Scientist: The target is lysozyme from Kantovirinae: MAPDQLAADSMQTELEALQELACQEAAAHLMVFWPRAEFPRRGPDNVLRLGYGRDIERRPQTEDVARMALAADISRVSKTLERRTFVLLANQPQCQHKVGFLYAVADIIGVDRIRDWNELWTAAGRGDWHTVCLQLMALNWEALDGAQVDRRMAAGNLIFGLRDA

The starting minibinder is: GALEKLKEIKEKYSEKVKHMASAQLFELQENLYDKGKEITKDLSEEEKREFFKEFVKLLRIFNKGVKEGLEENPQIEKNYEIYKALQ

Here is the predicted structure of the unmutated complex.
């Protein structure tokens, strides 16, 4: 690479680093200006804001941000259940898709309800995933989340059958 | 160290698991996971990963022990179910 190109590439890299620092400084200012709102609330300007001043009615959540939020939510679910699911993953070959489905269900119906459901975990612990599915199907899904959750629950049962059959 | 405590757990439970129902082993392993988290809470992420690699090997040894015990005395499962029904 010619010396002139190396110098230009180094300057562009330095300017990109300075731009990142400027962005971080702007974020720091906004975090001081906006106390973090853990839940959506309207301020005096009647704008619905969440977090550090984000207008969630006018600024759509992009796919990238939505996927990051989902990953964070599932990570939190997995940490709450890990004493149980670590043992399942260690003991049962290739059960990660079943464990993943349990994390999804836990996110939908509440992680504490799944965590405290000893009969579910006893069945899972002995590898009886058929019984696990039957127990989950006994929930009143329509009362919890409506018809779309029913279709997704049916798809999950298909995943169990396809992976185990 | 942490690996020494894991060896102590192995020595304590290796014979006992041969007399456990499957549900008792699962509950033991859940409790041992909690203990492993406590043992390793102040270790680096690399040290935690090395510990839990050995931990998984131990869980699998316990699984084999329970399977061998149940092959010799399948009544263990039935006795435990009766015990649970009376609780």
């Amino acid at each position: 690479m010619a010396p002139d190109q190396l110098a230009a590439d180094s300057m562009q890299t330095e300017l990109e680093a300075l731009q990142e620092l400027a962005c971080q400084e702007a974020a720091a200012h906004l975090m001081v200006f906006w106390p973090r709102a853990e839940f959506p609330r309207r301020g005096p300007d009647n704008v619905l804001r969440l977090g550090y001043g984000r207008d969630i009615e006018r600024r759509p959540q992009t796919e990238d941000v939505a996927r990051m939020a989902l990953a964070a939510d599932i990570s939190r679910v997995s940490k709450t259940l890990e004493r149980r699911t670590f043992v399942l993953l260690a003991n049962q070959p290739q059960c990660q898709h079943k464990v993943g489905f349990l994390y999804a269900v836990a996110d939908i119906i509440g992680v504490d309800r799944i965590r405290d459901w000893n009969e579910l975990w006893t069945a899972a612990g002995r590898g009886d995933w058929h019984t696990v599915c039957l127990q989950l199907m006994a929930l009143n899904w329509e009362a919890l989340d409506g018809a779309q959750v029913d279709r997704r629950m049916a798809a999950g049962n298909l995943i169990f059958g396809l992976r185990d059959a | 160290g942490a690996l020494e405590k894991l060896k102590e757990i192995k020595e304590k439970y290796s014979e006992k698991v041969k007399h456990m129902a499957s549900a008792q082993l699962f509950e033991l392993q859940e409790n041992l996971y909690d203990k492993g988290k406590e043992i390793t809470k102040d270790l680096s992420e690399e040290e935690k990963r090395e510990f839990f690699k050995e931990f998984v090997k131990l869980l699998r040894i316990f699984n084999k022990g329970v399977k061998e015990g149940l092959e010799e005395n399948p009544q263990i499962e039935k006795n435990y179910e009766i015990y649970k029904a009376l609780q």

Colleague: Every structure and effect on binding here is a computational prediction, not a measurement.

Scientist: Does changing the binder's glutamine 29 to leucine and tyrosine 33 to valine strengthen binding?

Colleague: No, predicted binding gets far weaker, with no reliable pose. Gln29 normally hydrogen-bonds to target Asn91, while Tyr33 bonds to target Glu82 and lies against Arg83 and Phe86. Neither new side chain can hydrogen-bond.

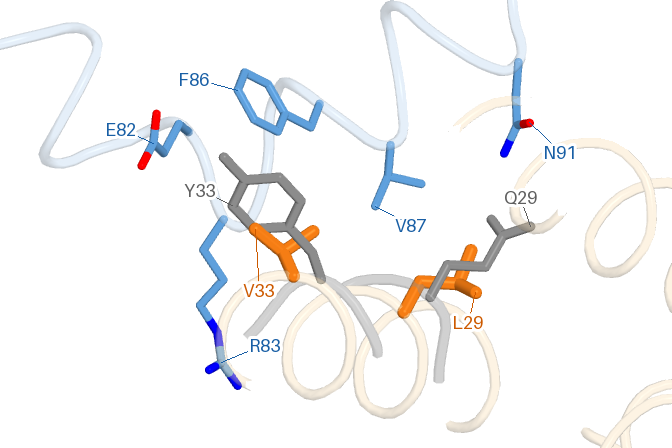
Glutamine 29 to leucine and tyrosine 33 to valine (old gray, new orange) near target Glu82, Phe86 and Asn91 (blue). Only one of the repeated predictions is pictured each time, with dashes for its possible hydrogen bonds; the description keeps to bonds found in a majority of the models.

Scientist: With tyrosine 33 to phenylalanine and lysine 37 to alanine, would the binder lose grip?

Colleague: Yes, its modelled grip would loosen greatly, leaving its placement uncertain. The ring survives, but the hydroxyl and Lys37's salt bridge go, suggesting that target Glu82 needs a polar partner.

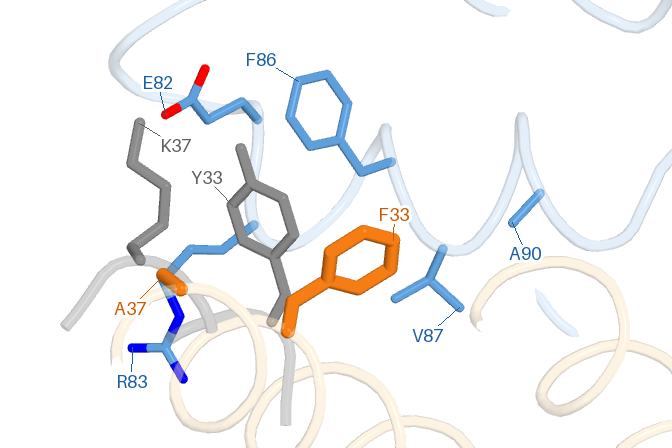
Tyrosine 33 to phenylalanine and lysine 37 to alanine near target Glu82 and Phe86.

Scientist: Rank phenylalanine 26 to methionine plus tyrosine 33 to asparagine against the running best.

Colleague: The starting design is predicted to bind far more strongly. This variant finds no convincing pose after losing two rings, one against target Trp121 and one against target Phe86.

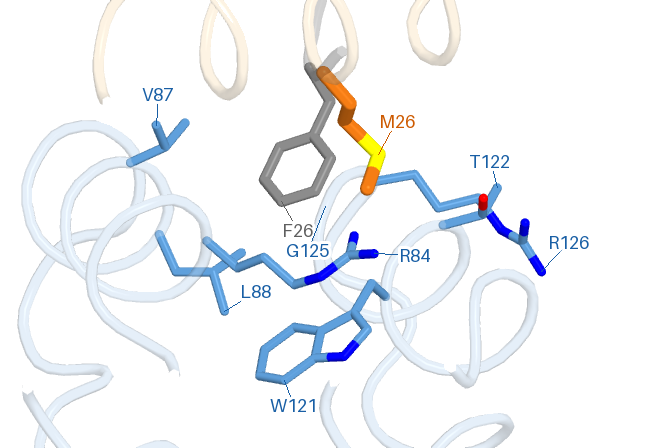
Phenylalanine 26 to methionine, overlaid on the earlier pose, near target Val87 and Trp121.

Scientist: Is tyrosine 33 to arginine with lysine 37 to leucine favourable or unfavourable?

Colleague: Very unfavourable in the prediction, with no dependable pose. Arginine could in principle pair with target Glu82, but apparently cannot replace both the ring and Lys37's salt bridge.

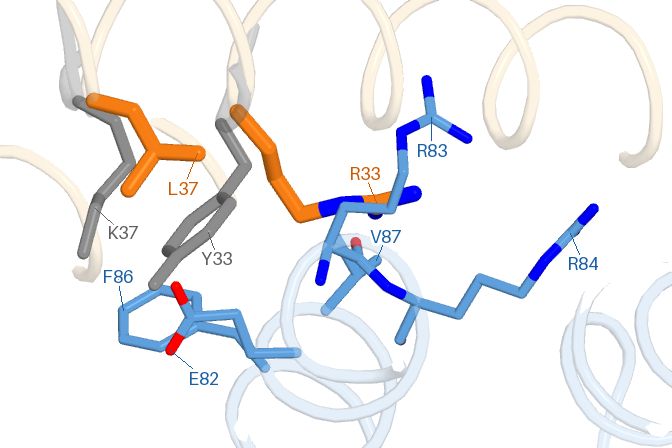
Tyrosine 33 to arginine and lysine 37 to leucine, overlaid on the earlier pose, near target Glu82.

Scientist: Tyrosine 33 to lysine with aspartate 34 to glutamate would impair recognition. True?

Colleague: True, predicted recognition suffers badly and the docking is uncertain. Lysine lacks the ring's flat surface, and the longer acid may fit Asp34's salt bridge with target Arg83 less well.

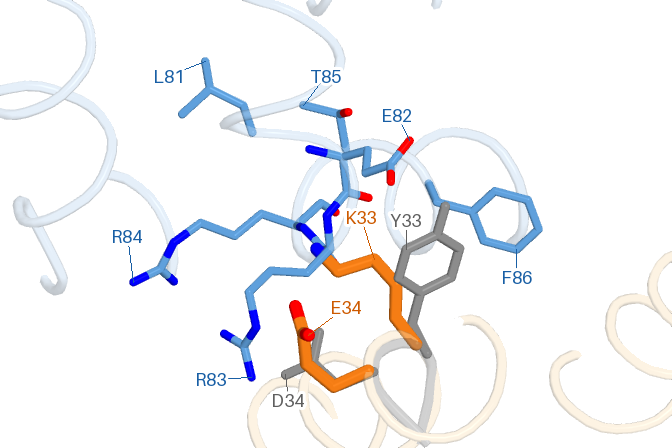
Tyrosine 33 to lysine and aspartate 34 to glutamate, overlaid on the earlier pose, near target Glu82 and Arg83.

Scientist: Does glutamate 30 to arginine with phenylalanine 55 to glutamate strengthen binding?

Colleague: No, computed binding gets far weaker, without a credible pose. Glu30 pairs with target Arg83 and Arg84, which would probably repel arginine. Phe55 rests on target Phe86, a poor neighbour for a charge.

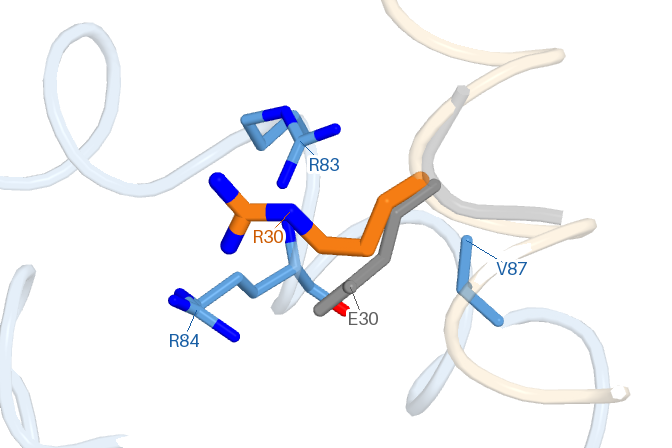
Glutamate 30 to arginine, overlaid on the earlier pose, near target Arg83 and Arg84.

Scientist: Would phenylalanine 26 to methionine with valine 66 to asparagine loosen the grip?

Colleague: No, the predicted grip tightens, making this the running best. Met26 keeps target Arg84, Val87 and Trp121 but gives up Leu88 and Gly125. The pose shifts, and binder Ser22 meets target Arg126. Position 66 has no steady contact before or after, and neither change can be credited alone. Since methionine is tolerated here, asparagine 33 probably caused the earlier setback.

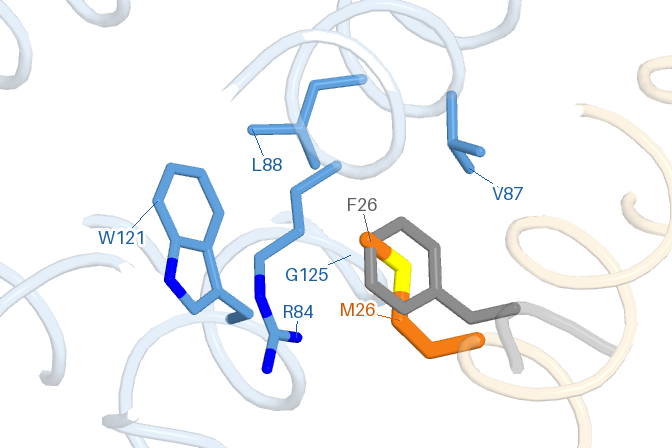
Phenylalanine 26 to methionine near target Arg84, Val87 and Trp121.

Scientist: Which binds more strongly, glutamine 29 to phenylalanine plus tyrosine 80 to tryptophan, or the running best?

Colleague: The running best, by a wide predicted margin. The variant cannot be placed reliably. Binder Tyr80 has no regular target contact, so losing Gln29's bond to target Asn91 is the likelier cause.

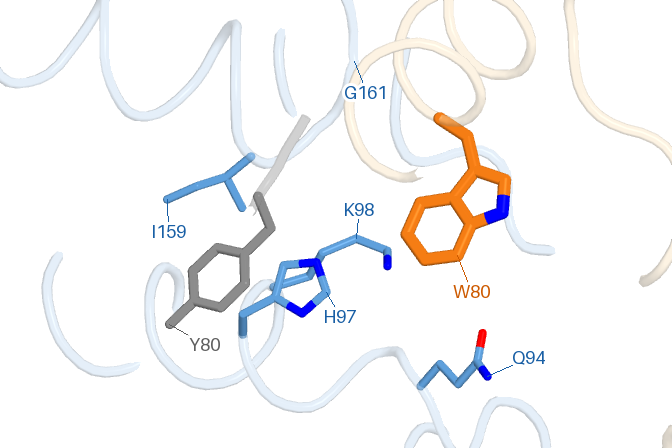
Tyrosine 80 to tryptophan, overlaid on the earlier pose, with target Gln94, His97 and Lys98.

Scientist: Is serine 22 to alanine with tyrosine 33 to arginine favourable?

Colleague: Strongly unfavourable, as modelled, with no trustworthy pose. Alanine trims the side chain touching target Arg126, but suspicion again falls on removing Tyr33 from target Glu82 and Phe86.

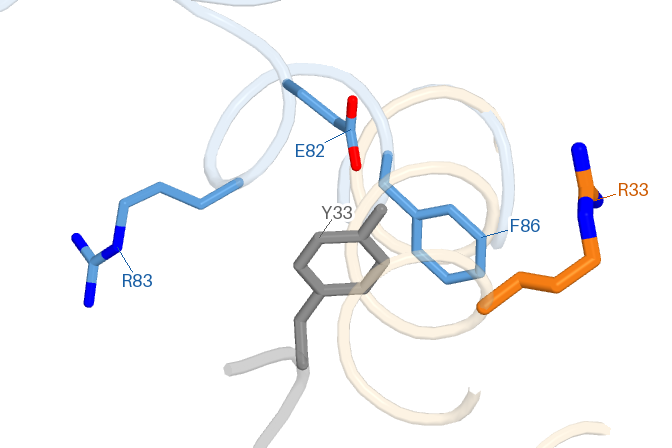
Tyrosine 33 to arginine, overlaid on the earlier pose, near target Glu82, Arg83 and Phe86.

Scientist: Changing the binder's arginine 60 to glutamine and tyrosine 83 to lysine would impair recognition. True?

Colleague: Not true; predicted recognition improves, and both changes carry forward. Gln60 keeps the hydrogen bond to target Ala90's backbone, while binder position 83 has no steady contact either way. The pose shifts and binder Asn63 loses its bond to target Asn91, so the contacts don't explain the gain.

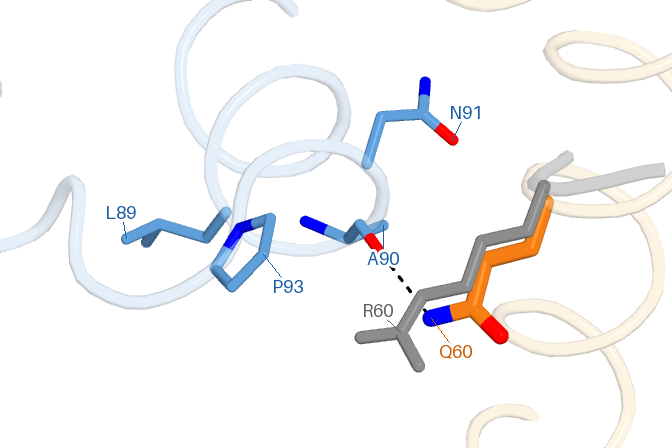
Arginine 60 to glutamine near target Ala90 and Asn91.

Scientist: Does serine 22 to aspartate with glutamate 30 to serine strengthen binding?

Colleague: Yes, computed binding strengthens, giving a new running best. Ser22 by now only grazes the target, whereas Asp22 forms a salt bridge with its Arg126. Ser30 trades salt bridges with target Arg83 and Arg84 for hydrogen bonds to Arg83's backbone and to Arg84. Binder Glu27 now pairs with target Arg84, and binder Leu59 reaches target Val87. The acids may simply be better distributed across the arginines.

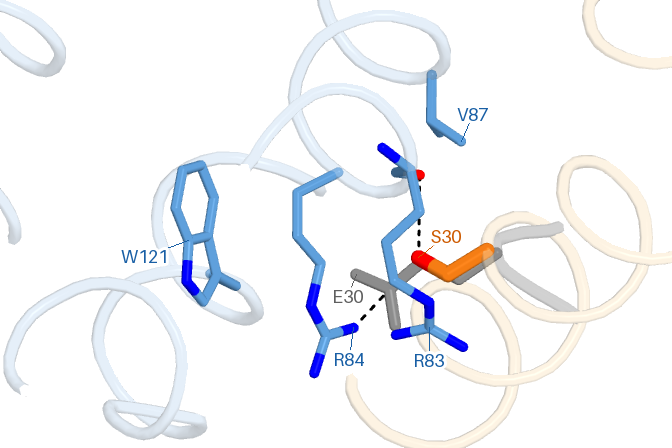
Glutamate 30 to serine near target Arg83 and Arg84.

Scientist: With glutamate 27 to lysine and serine 30 to leucine, would the binder lose grip?

Colleague: Yes, its expected grip would loosen sharply. Lys27 loses the salt bridge to target Arg84, and Leu30 touches target Arg83 and Arg84 without serine's hydrogen bonds. Binder Ala23 and Met26 also lose packing. These arginines seem to want polar partners.

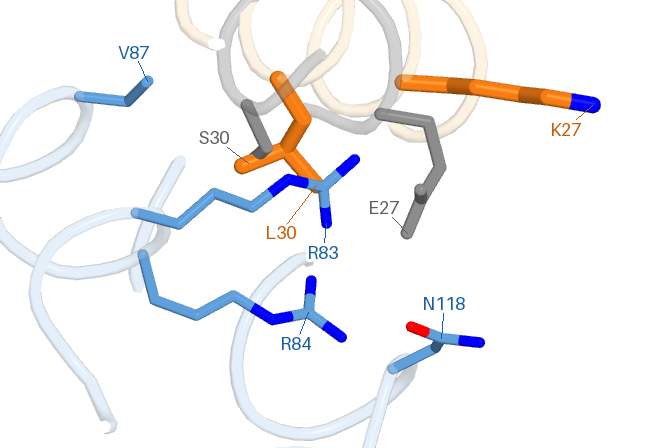
Glutamate 27 to lysine and serine 30 to leucine near target Arg83 and Arg84.

Scientist: Rank glutamate 27 to tyrosine plus asparagine 63 to serine against the running best.

Colleague: The running best is predicted to bind more strongly. Tyr27 lets go of target Arg84, and the shorter Ser63 only brushes target Asn91. Asp22's salt bridge and Ser30's bond to the target backbone also disappear. Both replacements of Glu27 suggest its charge matters.

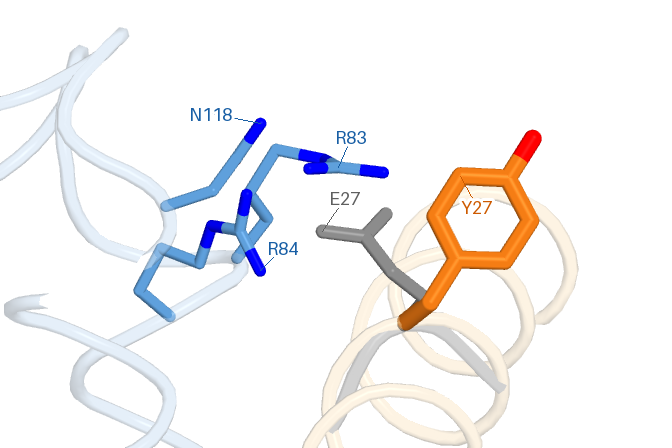
Glutamate 27 to tyrosine with target Arg83, Arg84 and Asn118.

Scientist: Is methionine 26 to tyrosine with aspartate 34 to lysine favourable or unfavourable?

Colleague: Highly unfavourable, by prediction. Tyr26 adds contacts with target Leu88, Gly125 and Arg84's backbone, and binder Asn63 regains its hydrogen bond. But Lys34 puts a positive charge beside target Arg83, that salt bridge and Asp22's vanish, and binder Ala23 and Leu59 lose packing. Those losses apparently outweigh the gains.

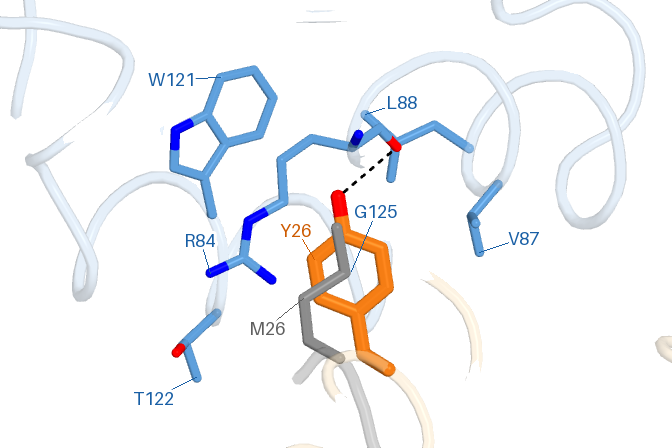
Methionine 26 to tyrosine near target Arg84, Leu88 and Trp121.

Scientist: Methionine 26 to phenylalanine with phenylalanine 55 to aspartate would impair recognition. True?

Colleague: True, modelled recognition is severely impaired, and no clear pose emerges. The starting design accommodates Phe26, so the likelier problem is an acid replacing the ring against target Phe86.

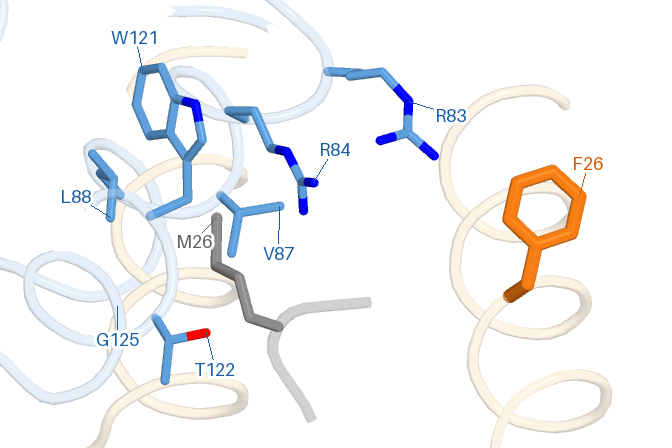
Methionine 26 to phenylalanine, overlaid on the earlier pose, near target Val87 and Trp121.

Scientist: Does glutamine 29 to tyrosine with serine 30 to threonine strengthen binding?

Colleague: No, predicted binding gets much weaker, with the pose in doubt. Tyrosine may not fit where Gln29 meets target Val87 and Asn91, and threonine's extra methyl could disturb Ser30's hydrogen bonds.

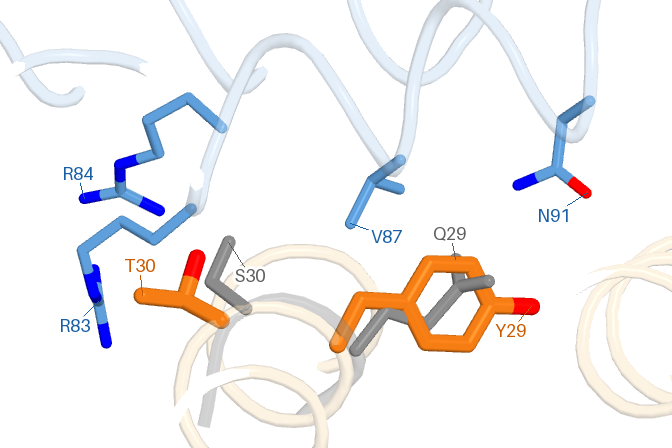
Glutamine 29 to tyrosine and serine 30 to threonine, overlaid on the earlier pose, near target Arg84 and Asn91.

Scientist: Would aspartate 22 to lysine with tyrosine 33 to arginine loosen the grip?

Colleague: Yes, the computed grip loosens drastically, leaving no reliable placement. Lysine reverses the charge facing target Arg126, while arginine removes the ring against target Phe86. Either could be responsible.

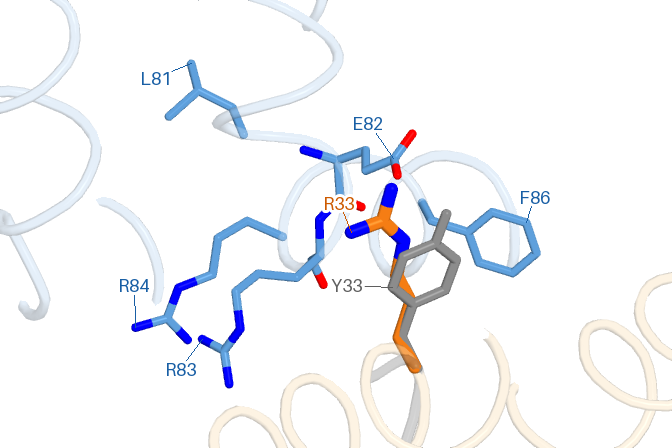
Tyrosine 33 to arginine, overlaid on the earlier pose, near target Glu82 and Phe86.

Scientist: Which design is best overall?

Colleague: The one carrying Asp22, Met26, Ser30, Gln60, Asn66 and Lys83. It has a confidently modelled interface and is predicted to bind far better than the start: GALEKLKEIKEKYSEKVKHMADAQLMELQSNLYDKGKEITKDLSEEEKREFFKEFVKLLQIFNKGNKEGLEENPQIEKNYEIKKALQ

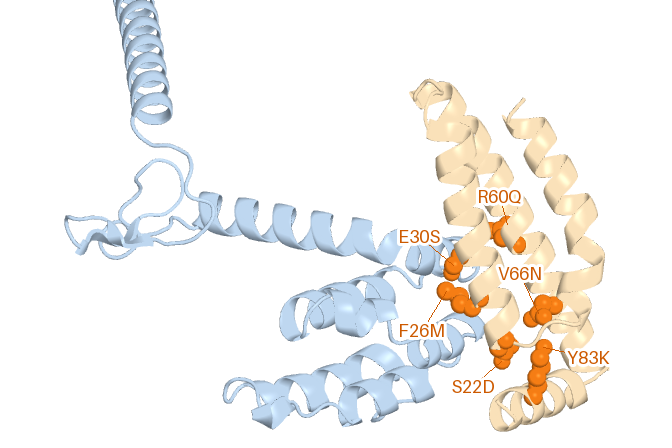
The final complex, target pale blue and binder pale orange, with changed side chains as orange spheres.

Scientist: What does this target want from a binder?

Colleague: On the binder's second helix, the predictions favour acids at 22, 27 and 34, facing target Arg126, Arg84 and Arg83 respectively, with a small, hydrogen-bonding serine at 30. They favour flexible, hydrophobic Met26 against target Val87 and Trp121, Gln29's amide for target Asn91, and Tyr33 and Lys37 for target Glu82. On the third helix, hydrophobic Phe52, Phe55, Val56 and Leu59 gather around target Phe86, while Gln60 bonds to target Ala90's backbone.

They disfavour replacing Tyr33 or Gln29, putting positive charges opposite the target's arginines, and placing an acid at 55. Because every variant pairs two changes, each preference at a single position remains an inference.